# Reworking an antibody Fv against the HPr domain-containing protein from *Enterovibrio*

Target, HPr domain-containing protein: MEEHVKAKVWLTGGFDLHVRPAARLARLMQGYDARVELAETVDGPWVCATRQAALVRLKLRSDYPVYIRASGQDKIAAMSVIVDCLEGVDCQQRENR

Starting design, VH and VL, each numbered sequentially along its chain: VH: EVQLVQSGPELKKPGASVKVSCKASGYGATGHVLNWVRQAPGQGLEWMGWINKDTGEPTYADDFKGRFVFSLDTSVSTAYLQISSLKAEDTAVYYCERPTQRGNWGQGTLVTVSS VL: DIQVTQSPSSLSASVGDRVTITCITSTDVSGFINWYQQKPGKVPKLLISGSSYLHPGVPSRFSGSGSGTDFTLTISSLQPEDVATYYCLQDYGPPLTFGQGTKVEIK

Folding the sequences together gives this model.
Amino acid sequence: MEEHVKAKVWLTGGFDLHVRPAARLARLMQGYDARVELAETVDGPWVCATRQAALVRLKLRSDYPVYIRASGQDKIAAMSVIVDCLEGVDCQQRENR
Amino acid sequence: EVQLVQSGPELKKPGASVKVSCKASGYGATGHVLNWVRQAPGQGLEWMGWINKDTGEPTYADDFKGRFVFSLDTSVSTAYLQISSLKAEDTAVYYCERPTQRGNWGQGTLVTVSS
Amino acid sequence: DIQVTQSPSSLSASVGDRVTITCITSTDVSGFINWYQQKPGKVPKLLISGSSYLHPGVPSRFSGSGSGTDFTLTISSLQPEDVATYYCLQDYGPPLTFGQGTKVEIK
Repeated sequence: MEEHVKAKVWLTGGFDLHVRPAARLARLMQGYDARVELAETVDGPWVCATRQAALVRLKLRSDYPVYIRASGQDKIAAMSVIVDCLEGVDCQQRENR
Repeated sequence: EVQLVQSGPELKKPGASVKVSCKASGYGATGHVLNWVRQAPGQGLEWMGWINKDTGEPTYADDFKGRFVFSLDTSVSTAYLQISSLKAEDTAVYYCERPTQRGNWGQGTLVTVSS
Repeated sequence: DIQVTQSPSSLSASVGDRVTITCITSTDVSGFINWYQQKPGKVPKLLISGSSYLHPGVPSRFSGSGSGTDFTLTISSLQPEDVATYYCLQDYGPPLTFGQGTKVEIK
């Protein structure tokens, strides 16, 4: 059985996961030996964080949290990175490269 | 990092009203909901509800529907908890909290209701 | 509403002991259980979210596990600084529900 770690993240105001941020997030997640998935509800549907087009189509809203699950050898490290990105802390630092 | 700074302790008589403030400051200070949590002296934590910081819409736990009102003043990044018709059993520390994965709690506001 | 029952209400253990605290929910919460530590006179501190996701900076002697309705916080080797009251919270959805707390003391 796959063991998931899970998180529930409230997005910062003004968050916008359009083409460029979605591409950066997808590329960042490809660096981990982990399957990271996002959903708008606790029951899914789940979108793989390495799929840029799917991330763009996600209807992320300020009124509702984003649900995240991660599995695989790097699941803890991958979870920490995506949580920091979505909560607005780390994504700006990585953009400066 | 965001800091939540609450207003100072309050001493009130039964029947009065109180307004507790929770000011958010720092980079990335916005969030989509703000929780309010009560802790009576020597007791456990109790979720009172939350307010949506984008819409201003409150959600209350059943025990807090009525005399408890959540509100926002976005011009000063401040949320408020107002309690009307205070009772002795309202004596508690009141916390505001941002539901982040690192946890983000205000320092708490002691409200004491005494004859 | 989802009921949350936490046990034990208090415990006393020696430094180095393994400590286990249990949280049982009335319905499946999909693993959305948070664990908080509150030291005397302090604000609560988030230790674990999503049942098992250890917050960075929390000592590795803390761990969380469980699924369905049964969840556990474990301190593998109790330290003097772990004297606190511990709370679980179901974060599946509103209304959110805290357990009643577990007071941990050193013998």

The structures and outcomes below were all computed, not measured: the binding effects are plausible, but they are only predictions.

## CDR-L1 against the Lys6 to Lys8 strand

The first mutant had leucine in place of VL Phe32, and its predicted grip on the target tightened. In the starting design, Phe32 lay in CDR-L1 against the target's Lys6, Ala7, Lys8, Val42 and Tyr67. Leu32 kept only the Val42 contact, and two contacts elsewhere went too: VH His32 to the backbone of Ser62, and VL Tyr92 to Val42. A shorter list of contacts doesn't explain a gain. Perhaps a smaller, non-aromatic side chain simply fits better here. Leu32 went into the new baseline.

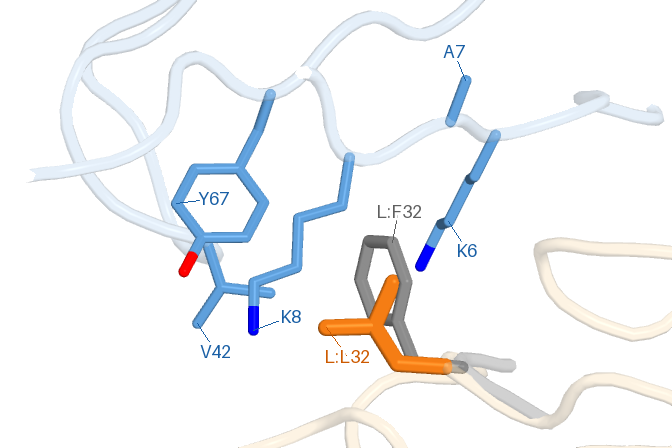
Leucine (orange) in place of VL Phe32 (gray), with the target's Lys6, Ala7, Lys8, Val42 and Tyr67 in blue. Each close-up shows one of several predicted models, with close polar atoms joined by dashes; the discussion ignores those that don't recur across predictions.

## CDR-L2 and the Ile76/Met79 helix

The next mutant paired leucine in place of VH Val33 with glutamate in place of VL Tyr53. Together they were expected to lower affinity for the target severely. In the baseline, Val33 packed on the target's Trp10, while Tyr53 packed on Val5, Ile76 and Met79 and its side chain hydrogen-bonded to the backbone of Ser80. The mutant gave no reliable complex, so there are no new contacts to read. Glutamate would put a charge against a largely greasy patch, which may be the problem, but the two mutations weren't separated. The baseline stood.

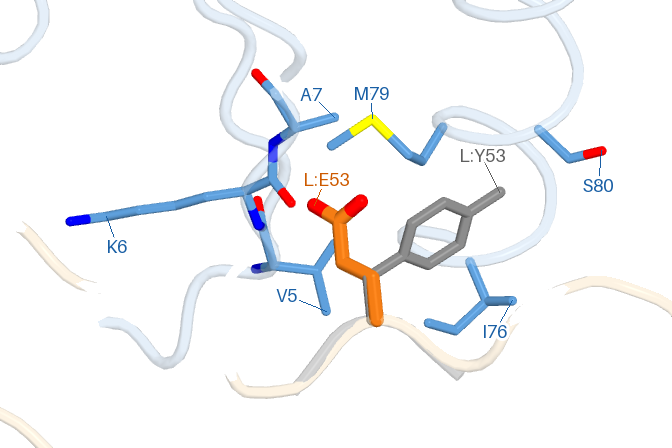
Glutamate in place of VL Tyr53, laid onto the earlier design's pose, with the target's Val5, Ile76, Met79 and Ser80 among the residues drawn.

Then came phenylalanine in place of VL Ser52 together with isoleucine in place of VL Tyr53. This binder was predicted to stick to the target far worse than the baseline. Phe52 took over the packing on Val5, Ile76 and Met79, where Ser52 had made only slight contact with His4 and Val5. Ile53 kept Met79 alone and couldn't replace the tyrosine's hydrogen bond to Ser80. Leu32 and Tyr92 picked up some packing, but the Ser30 backbone hydrogen bond to Lys6 was lost. The likely lesson is that grease alone doesn't replace a tyrosine that also offers a polar group. The baseline was kept.

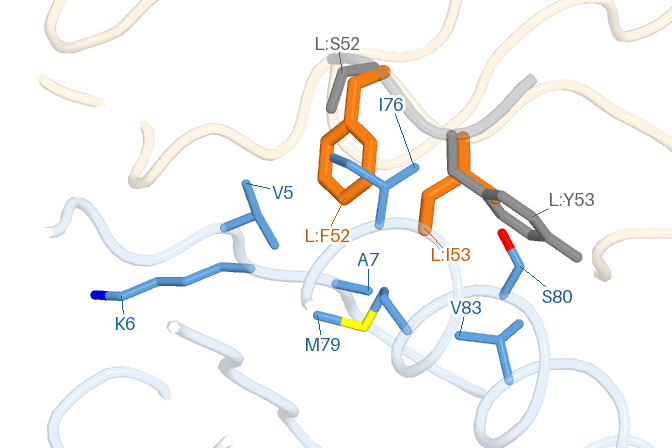
Phenylalanine in place of VL Ser52 and isoleucine in place of VL Tyr53, with the old binder laid onto the new pose, near the target's Val5, Ile76, Met79 and Ser80.

## CDR-H1 and CDR-H2 around Trp10

With tryptophan in place of VH Gly28 and glutamate in place of VH Trp50, the mutant's predicted grip on the target neither tightened nor loosened. Position 28 had no lasting contact with the target before or after. Trp50 had packed on the target's Trp10, and Glu50 reached nothing; His32 also lost its packing on Leu11. Trp10 has other VH neighbors, including Val33 and Pro99, which may be why losing one aromatic partner cost so little. With no gain, neither mutation was carried forward.

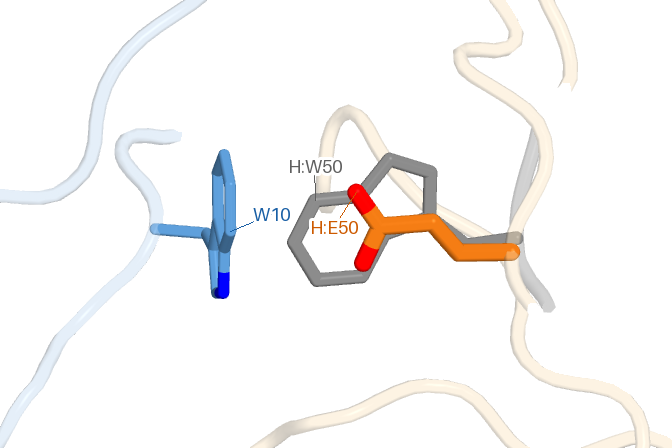
Glutamate in place of VH Trp50, near the target's Trp10.

## CDR-L3 across from Lys8

Asparagine in place of VL Asp91, combined with leucine in place of VL Tyr92, was expected to raise affinity for the target. Asp91 had held the target's Lys8 through a backbone hydrogen bond and a salt bridge; Asn91 kept the first and gave up the second. Tyr92 had only grazed Lys8 and Val42, whereas Leu92 packed properly on Val42, and Leu32 now packed on Lys8. The better hydrophobic fit may outweigh the lost salt bridge, though the pair was never split. Both mutations joined the baseline.

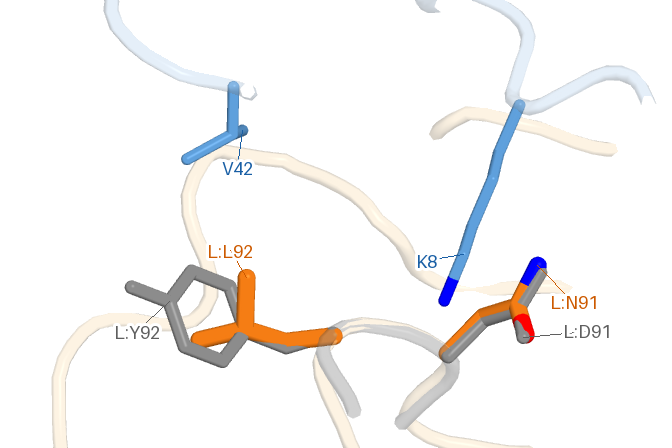
Asparagine in place of VL Asp91 and leucine in place of VL Tyr92, near the target's Lys8 and Val42.

## CDR-H3 beside Asp84 and Glu87, with Tyr53 again

The binder bearing lysine in place of VH Arg102 and serine in place of VL Tyr53 was predicted to stick to the target far worse than the baseline. Lys102 kept the salt bridge to the target's Asp84. Ser53, by contrast, lost the packing on Ile76 and Met79 and the hydrogen bond to the backbone of Ser80, leaving a faint touch on Val5. The Ser30 backbone hydrogen bond to Lys6 went as well. The contacts point toward the small serine as the weak spot, but they can't clear the lysine. The baseline was unchanged.

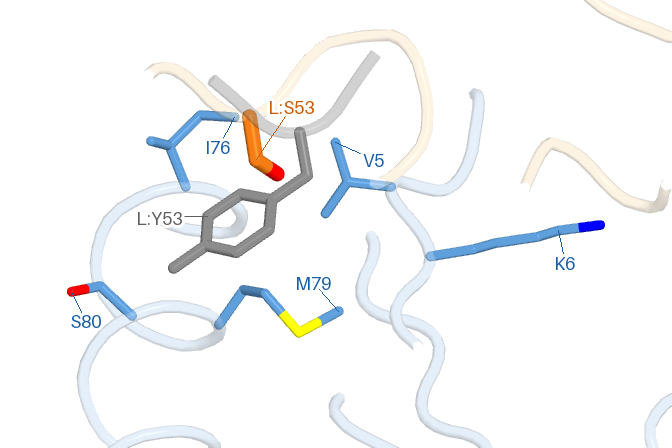
Serine in place of VL Tyr53, near the target's Val5, Lys6, Ile76, Met79 and Ser80.

Asparagine in place of VH Thr100 was tested alone, and the mutant's predicted grip on the target loosened drastically. Thr100 had packed on the target's Glu87; Asn100 hardly met it. The Arg102 salt bridge to Asp84 also vanished, and Tyr53 traded its hydrogen bond to Ser80 for packing on the same residue. Asparagine lacks threonine's methyl group, which may matter for that packing, but such a small swap doesn't obviously explain so large a drop. Thr100 stayed.

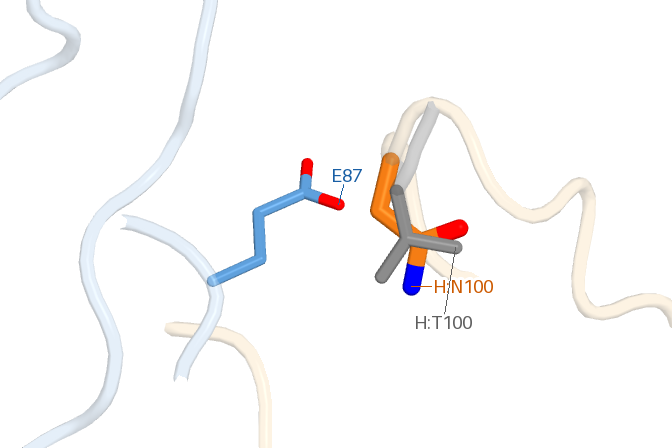
Asparagine in place of VH Thr100, near the target's Glu87.

## The VL edge near Lys6 and Asp43

Aspartate in place of VL Ser49, a framework residue, and isoleucine in place of VL Pro56 were together expected to lower affinity for the target severely. Both original residues sat at the margin, Ser49 lightly touching the target's Lys6 and Pro56 lightly touching Ser80. No trustworthy complex came out, and the earlier contacts don't say why. An aspartate near a lysine might even have looked attractive on charge alone. Neither mutation was kept.

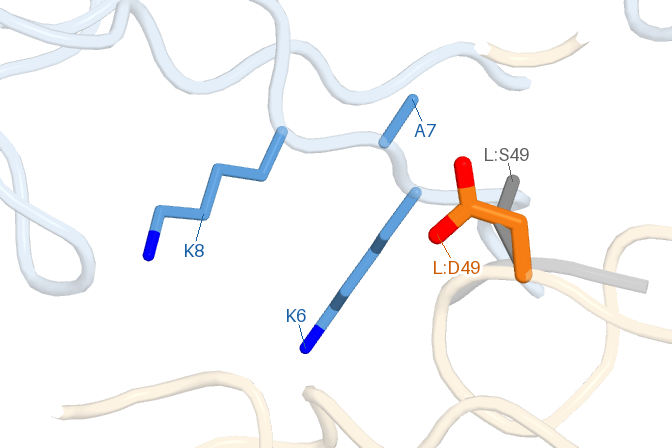
Aspartate in place of VL Ser49, near the target's Lys6, Ala7 and Lys8.

Asparagine in place of VL Ser30 gave a binder predicted to stick to the target about as well as the baseline. The backbone hydrogen bond from position 30 to the target's Lys6 survived, as it should if the backbone stays put, and the longer side chain added packing on Val42. That extra contact apparently bought little. Ser30 remained in the baseline.

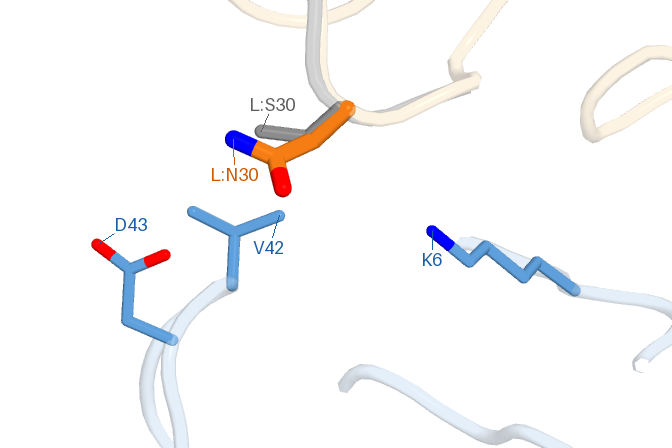
Asparagine in place of VL Ser30, near the target's Lys6, Val42 and Asp43.

With histidine in place of VH Thr100 and aspartate in place of VL Ser30, the mutant's predicted grip on the target loosened sharply. His100 still packed on the target's Glu87 and gained a hydrogen bond to it. Asp30 kept the backbone bond to Lys6 and packed on Val42, but it sat close to Asp43, another negative charge. The whole pose shifted, and Tyr53 lost its hydrogen bond to Ser80. Charge repulsion at position 30 is a reasonable suspect, with His100 not ruled out. The baseline stood.

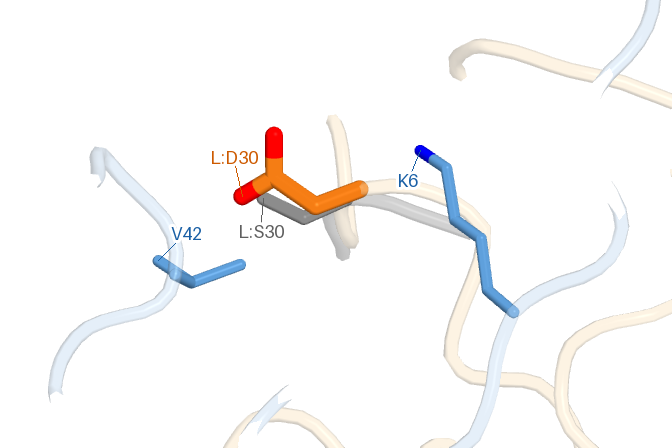
Aspartate in place of VL Ser30, near the target's Lys6 and Val42.

## CDR-H3 and CDR-L3 along the Lys8 strand

Tyrosine in place of VH Gln101 and leucine in place of VL Gly93 were together expected to lower affinity for the target. Gln101 had used its side chain to hydrogen-bond to the backbone of Lys8, and had packed on Val9 and Val83. Tyr101 kept Val83 and the backbone hydrogen bond to Glu87 and gained Ala7, but lost the Lys8 bond and Val9. Leu93 lost the glycine's backbone hydrogen bond to Lys8. Losing two polar links to one strand probably hurt, whichever mutation mattered more. Neither was adopted.

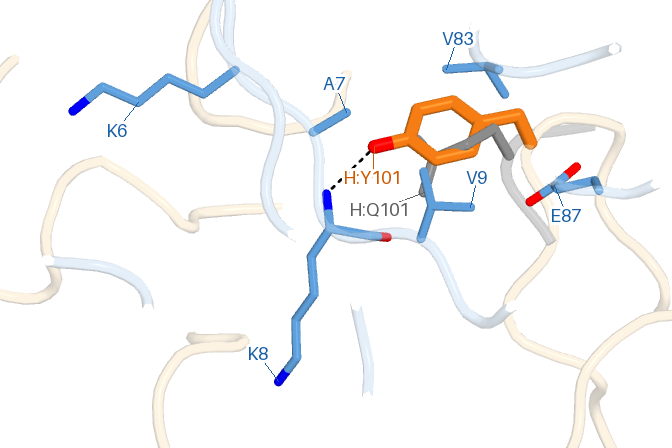
Tyrosine in place of VH Gln101, with the target's Lys8, Val9, Val83 and Glu87 among the residues drawn.

The binder bearing tryptophan in place of VL Ser49 and methionine in place of VL Leu92 was predicted to stick to the target far worse than the baseline. Ser49 had touched Lys6 only lightly, and Leu92 had packed on Val42. Again there was no dependable complex to inspect. The bulk of tryptophan at a tight framework position may be to blame, but that is a guess, and methionine went untested by itself. The baseline was retained.

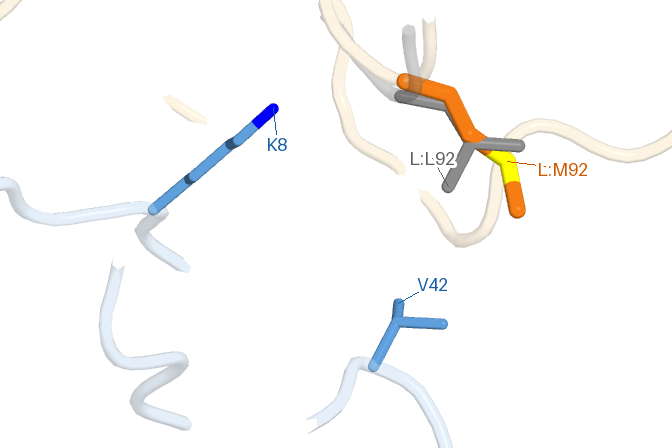
Methionine in place of VL Leu92, laid onto the earlier design's pose, near the target's Lys8 and Val42.

## Charge in CDR-H2 and CDR-L1

With asparagine in place of VH Asp54 and lysine in place of VL Ser30, the mutant's predicted grip on the target tightened. Asn54 kept the hydrogen bond to the target's Ser62 that Asp54 had made. Lys30 kept the backbone bond to Lys6, packed on Val42 and formed a salt bridge with Asp43, and Leu32 regained its packing on Val42. The new opposite-charge pairing at position 30 is the likeliest help, and it agrees with the neutral asparagine and the negative aspartate tried there earlier. Still, Asn54 may have contributed. Both mutations entered the baseline.

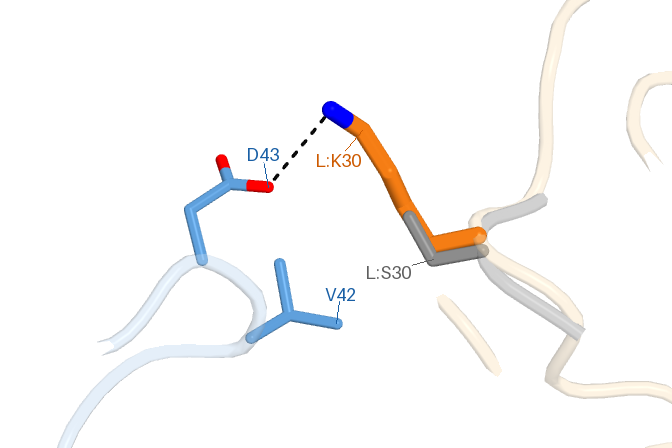
Lysine in place of VL Ser30, near the target's Val42 and Asp43.

## CDR-H1 and CDR-H3 around Trp10

Tryptophan in place of VH His32 and valine in place of VH Pro99 were together expected to lower affinity for the target. His32 had been a hub: its side chain hydrogen-bonded to the backbone of the target's Trp10, Leu11 and Ser62, and it packed on those three and Thr12. Trp32 held none of this, while Val99 still packed on Trp10. On the VL side, Leu32 lost Val42 and Tyr53 lost Val5. A bulkier ring that can't reproduce histidine's polar contacts is the probable cause. His32 and Pro99 stayed.

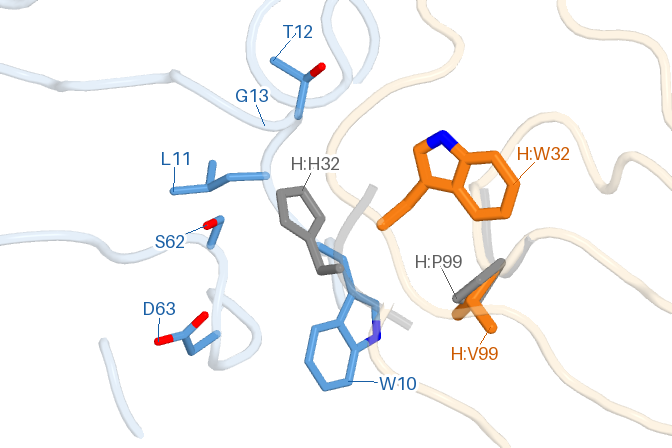
Tryptophan in place of VH His32 and valine in place of VH Pro99, near the target's Trp10, Leu11, Thr12 and Ser62.

The binder bearing aspartate in place of VH Pro99 and alanine in place of VL Ser51 was predicted to stick to the target worse than the baseline. Position 51 never had a lasting contact with the target. Pro99 had packed on Trp10; Asp99 instead sat near the negative Glu87. Thr100 lost its packing on Glu87, and Gln101 lost its hydrogen bonds to Lys8 and Glu87, though Arg102 gained a salt bridge with Glu87. Swapping a hydrophobic contact for like charges probably cost more than that bridge returned. The baseline held.

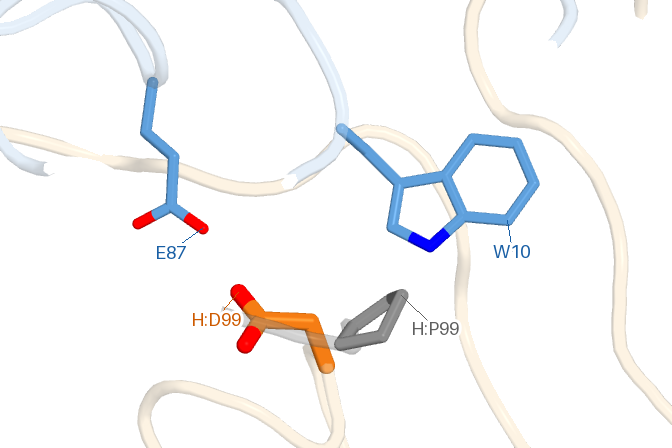
Aspartate in place of VH Pro99, near the target's Trp10 and Glu87.

## The VH rim and CDR-H3

With lysine in place of VH Glu57, the mutant's predicted grip on the target neither tightened nor loosened. This CDR-H2 residue had no steady contact with the target in either form, so even a full charge reversal had little to act on. Glu57 was left in place.

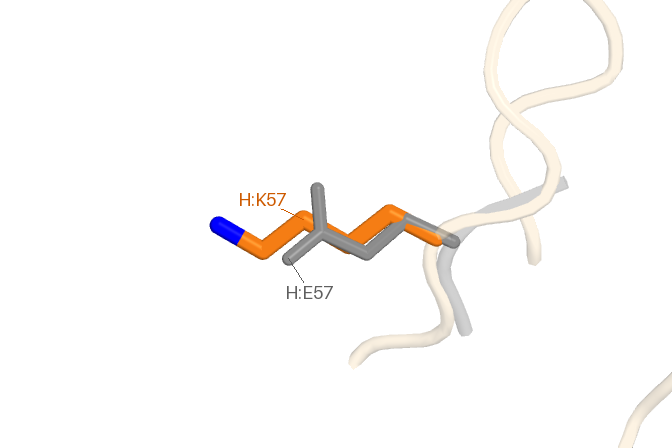
Lysine in place of VH Glu57, with no target residue close enough to be drawn.

Aspartate in place of VH Pro99 returned, now with threonine in place of VL Pro94, and the pair was expected to lower affinity for the target severely. Position 94 had no steady contact before or after. Asp99 again left Trp10 for the neighborhood of Glu87, and Thr100 and Gln101 again lost contacts with Glu87. New ones appeared, including a salt bridge from VH Arg98 to Glu87, and Asn54 swapped Ser62 for the backbone of Gly13. The same charge clash fits both mutants with Asp99, but not why this one fared worse. The baseline was unchanged.

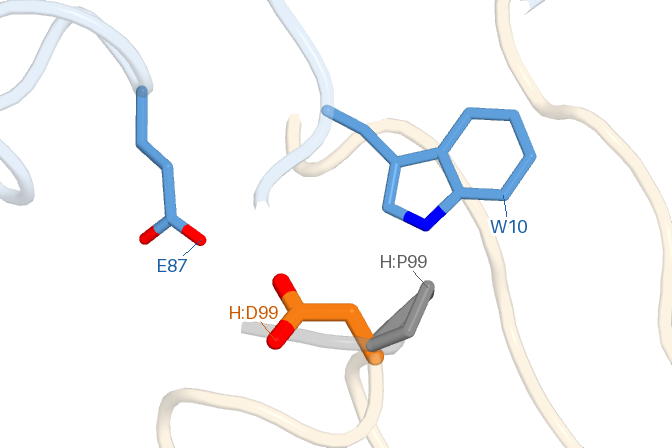
Aspartate in place of VH Pro99, in the mutant that also carries threonine in place of VL Pro94, near the target's Trp10 and Glu87.

The binder bearing leucine in place of VH Asn52 and tyrosine in place of VH Thr100 was predicted to stick to the target far worse than the baseline. Leu52 brushed the target's Trp10 and Asp63, where Asn52 had brushed only Asp63. Tyr100 still packed on Glu87, but the pose shifted: Arg102 moved onto Val89 and Tyr53 lost Val5. Tyrosine's size may have forced the shift, though Leu52 shares the doubt. Neither mutation was kept.

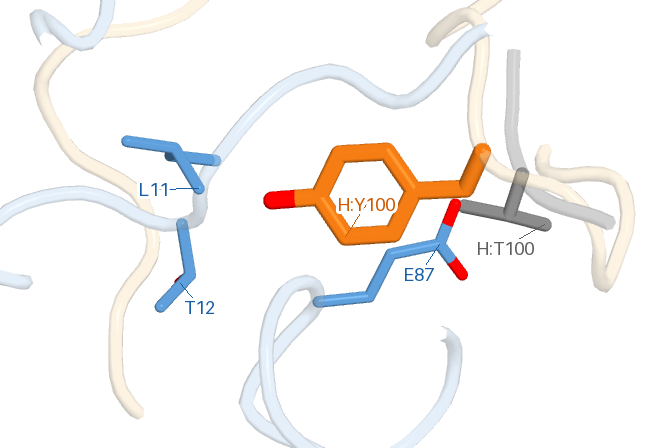
Tyrosine in place of VH Thr100, near the target's Leu11, Thr12 and Glu87.

## The final complex

The best design overall is therefore the baseline set by Asn54 in VH and Lys30 in VL, which also carries Leu32, Asn91 and Leu92 in VL. It was predicted to bind far better than the starting design.

Final design, VH and VL: VH: EVQLVQSGPELKKPGASVKVSCKASGYGATGHVLNWVRQAPGQGLEWMGWINKNTGEPTYADDFKGRFVFSLDTSVSTAYLQISSLKAEDTAVYYCERPTQRGNWGQGTLVTVSS VL: DIQVTQSPSSLSASVGDRVTITCITSTDVKGLINWYQQKPGKVPKLLISGSSYLHPGVPSRFSGSGSGTDFTLTISSLQPEDVATYYCLQNLGPPLTFGQGTKVEIK

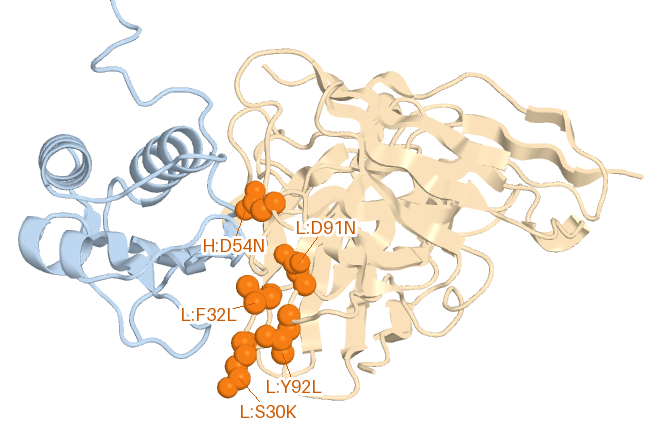
The whole final complex, with the target in pale blue, the binder in pale orange, and the side chains that differ from the start as orange spheres.

## What this target wants from a binder

Around the target's Trp10, the predictions favor His32 in VH for its polar and packing contacts, with a hydrophobic residue at VH 99. Aspartate at 99 did badly in both pairings. Trp50 looks less critical, since its loss came with no predicted change.

In CDR-H3, they favor keeping Thr100: asparagine failed alone, and histidine and tyrosine failed in company. Gln101 suits the Lys8 strand, and a positive charge at 102 suits Asp84.

In VL, Tyr53 appears to need both its ring and its polar group against Val5, Ile76, Met79 and Ser80. Glutamate, isoleucine and serine all did far worse there, though never alone. Leucine is favored at 32, and leucine at 92 came in with a gain shared with Asn91. Position 30 seems to want a positive charge facing Asp43 and to tolerate a neutral residue; a negative one is best avoided. Gly93 is worth leaving alone, as is Ser49, where both replacements came with a collapse in the prediction, each alongside another mutation.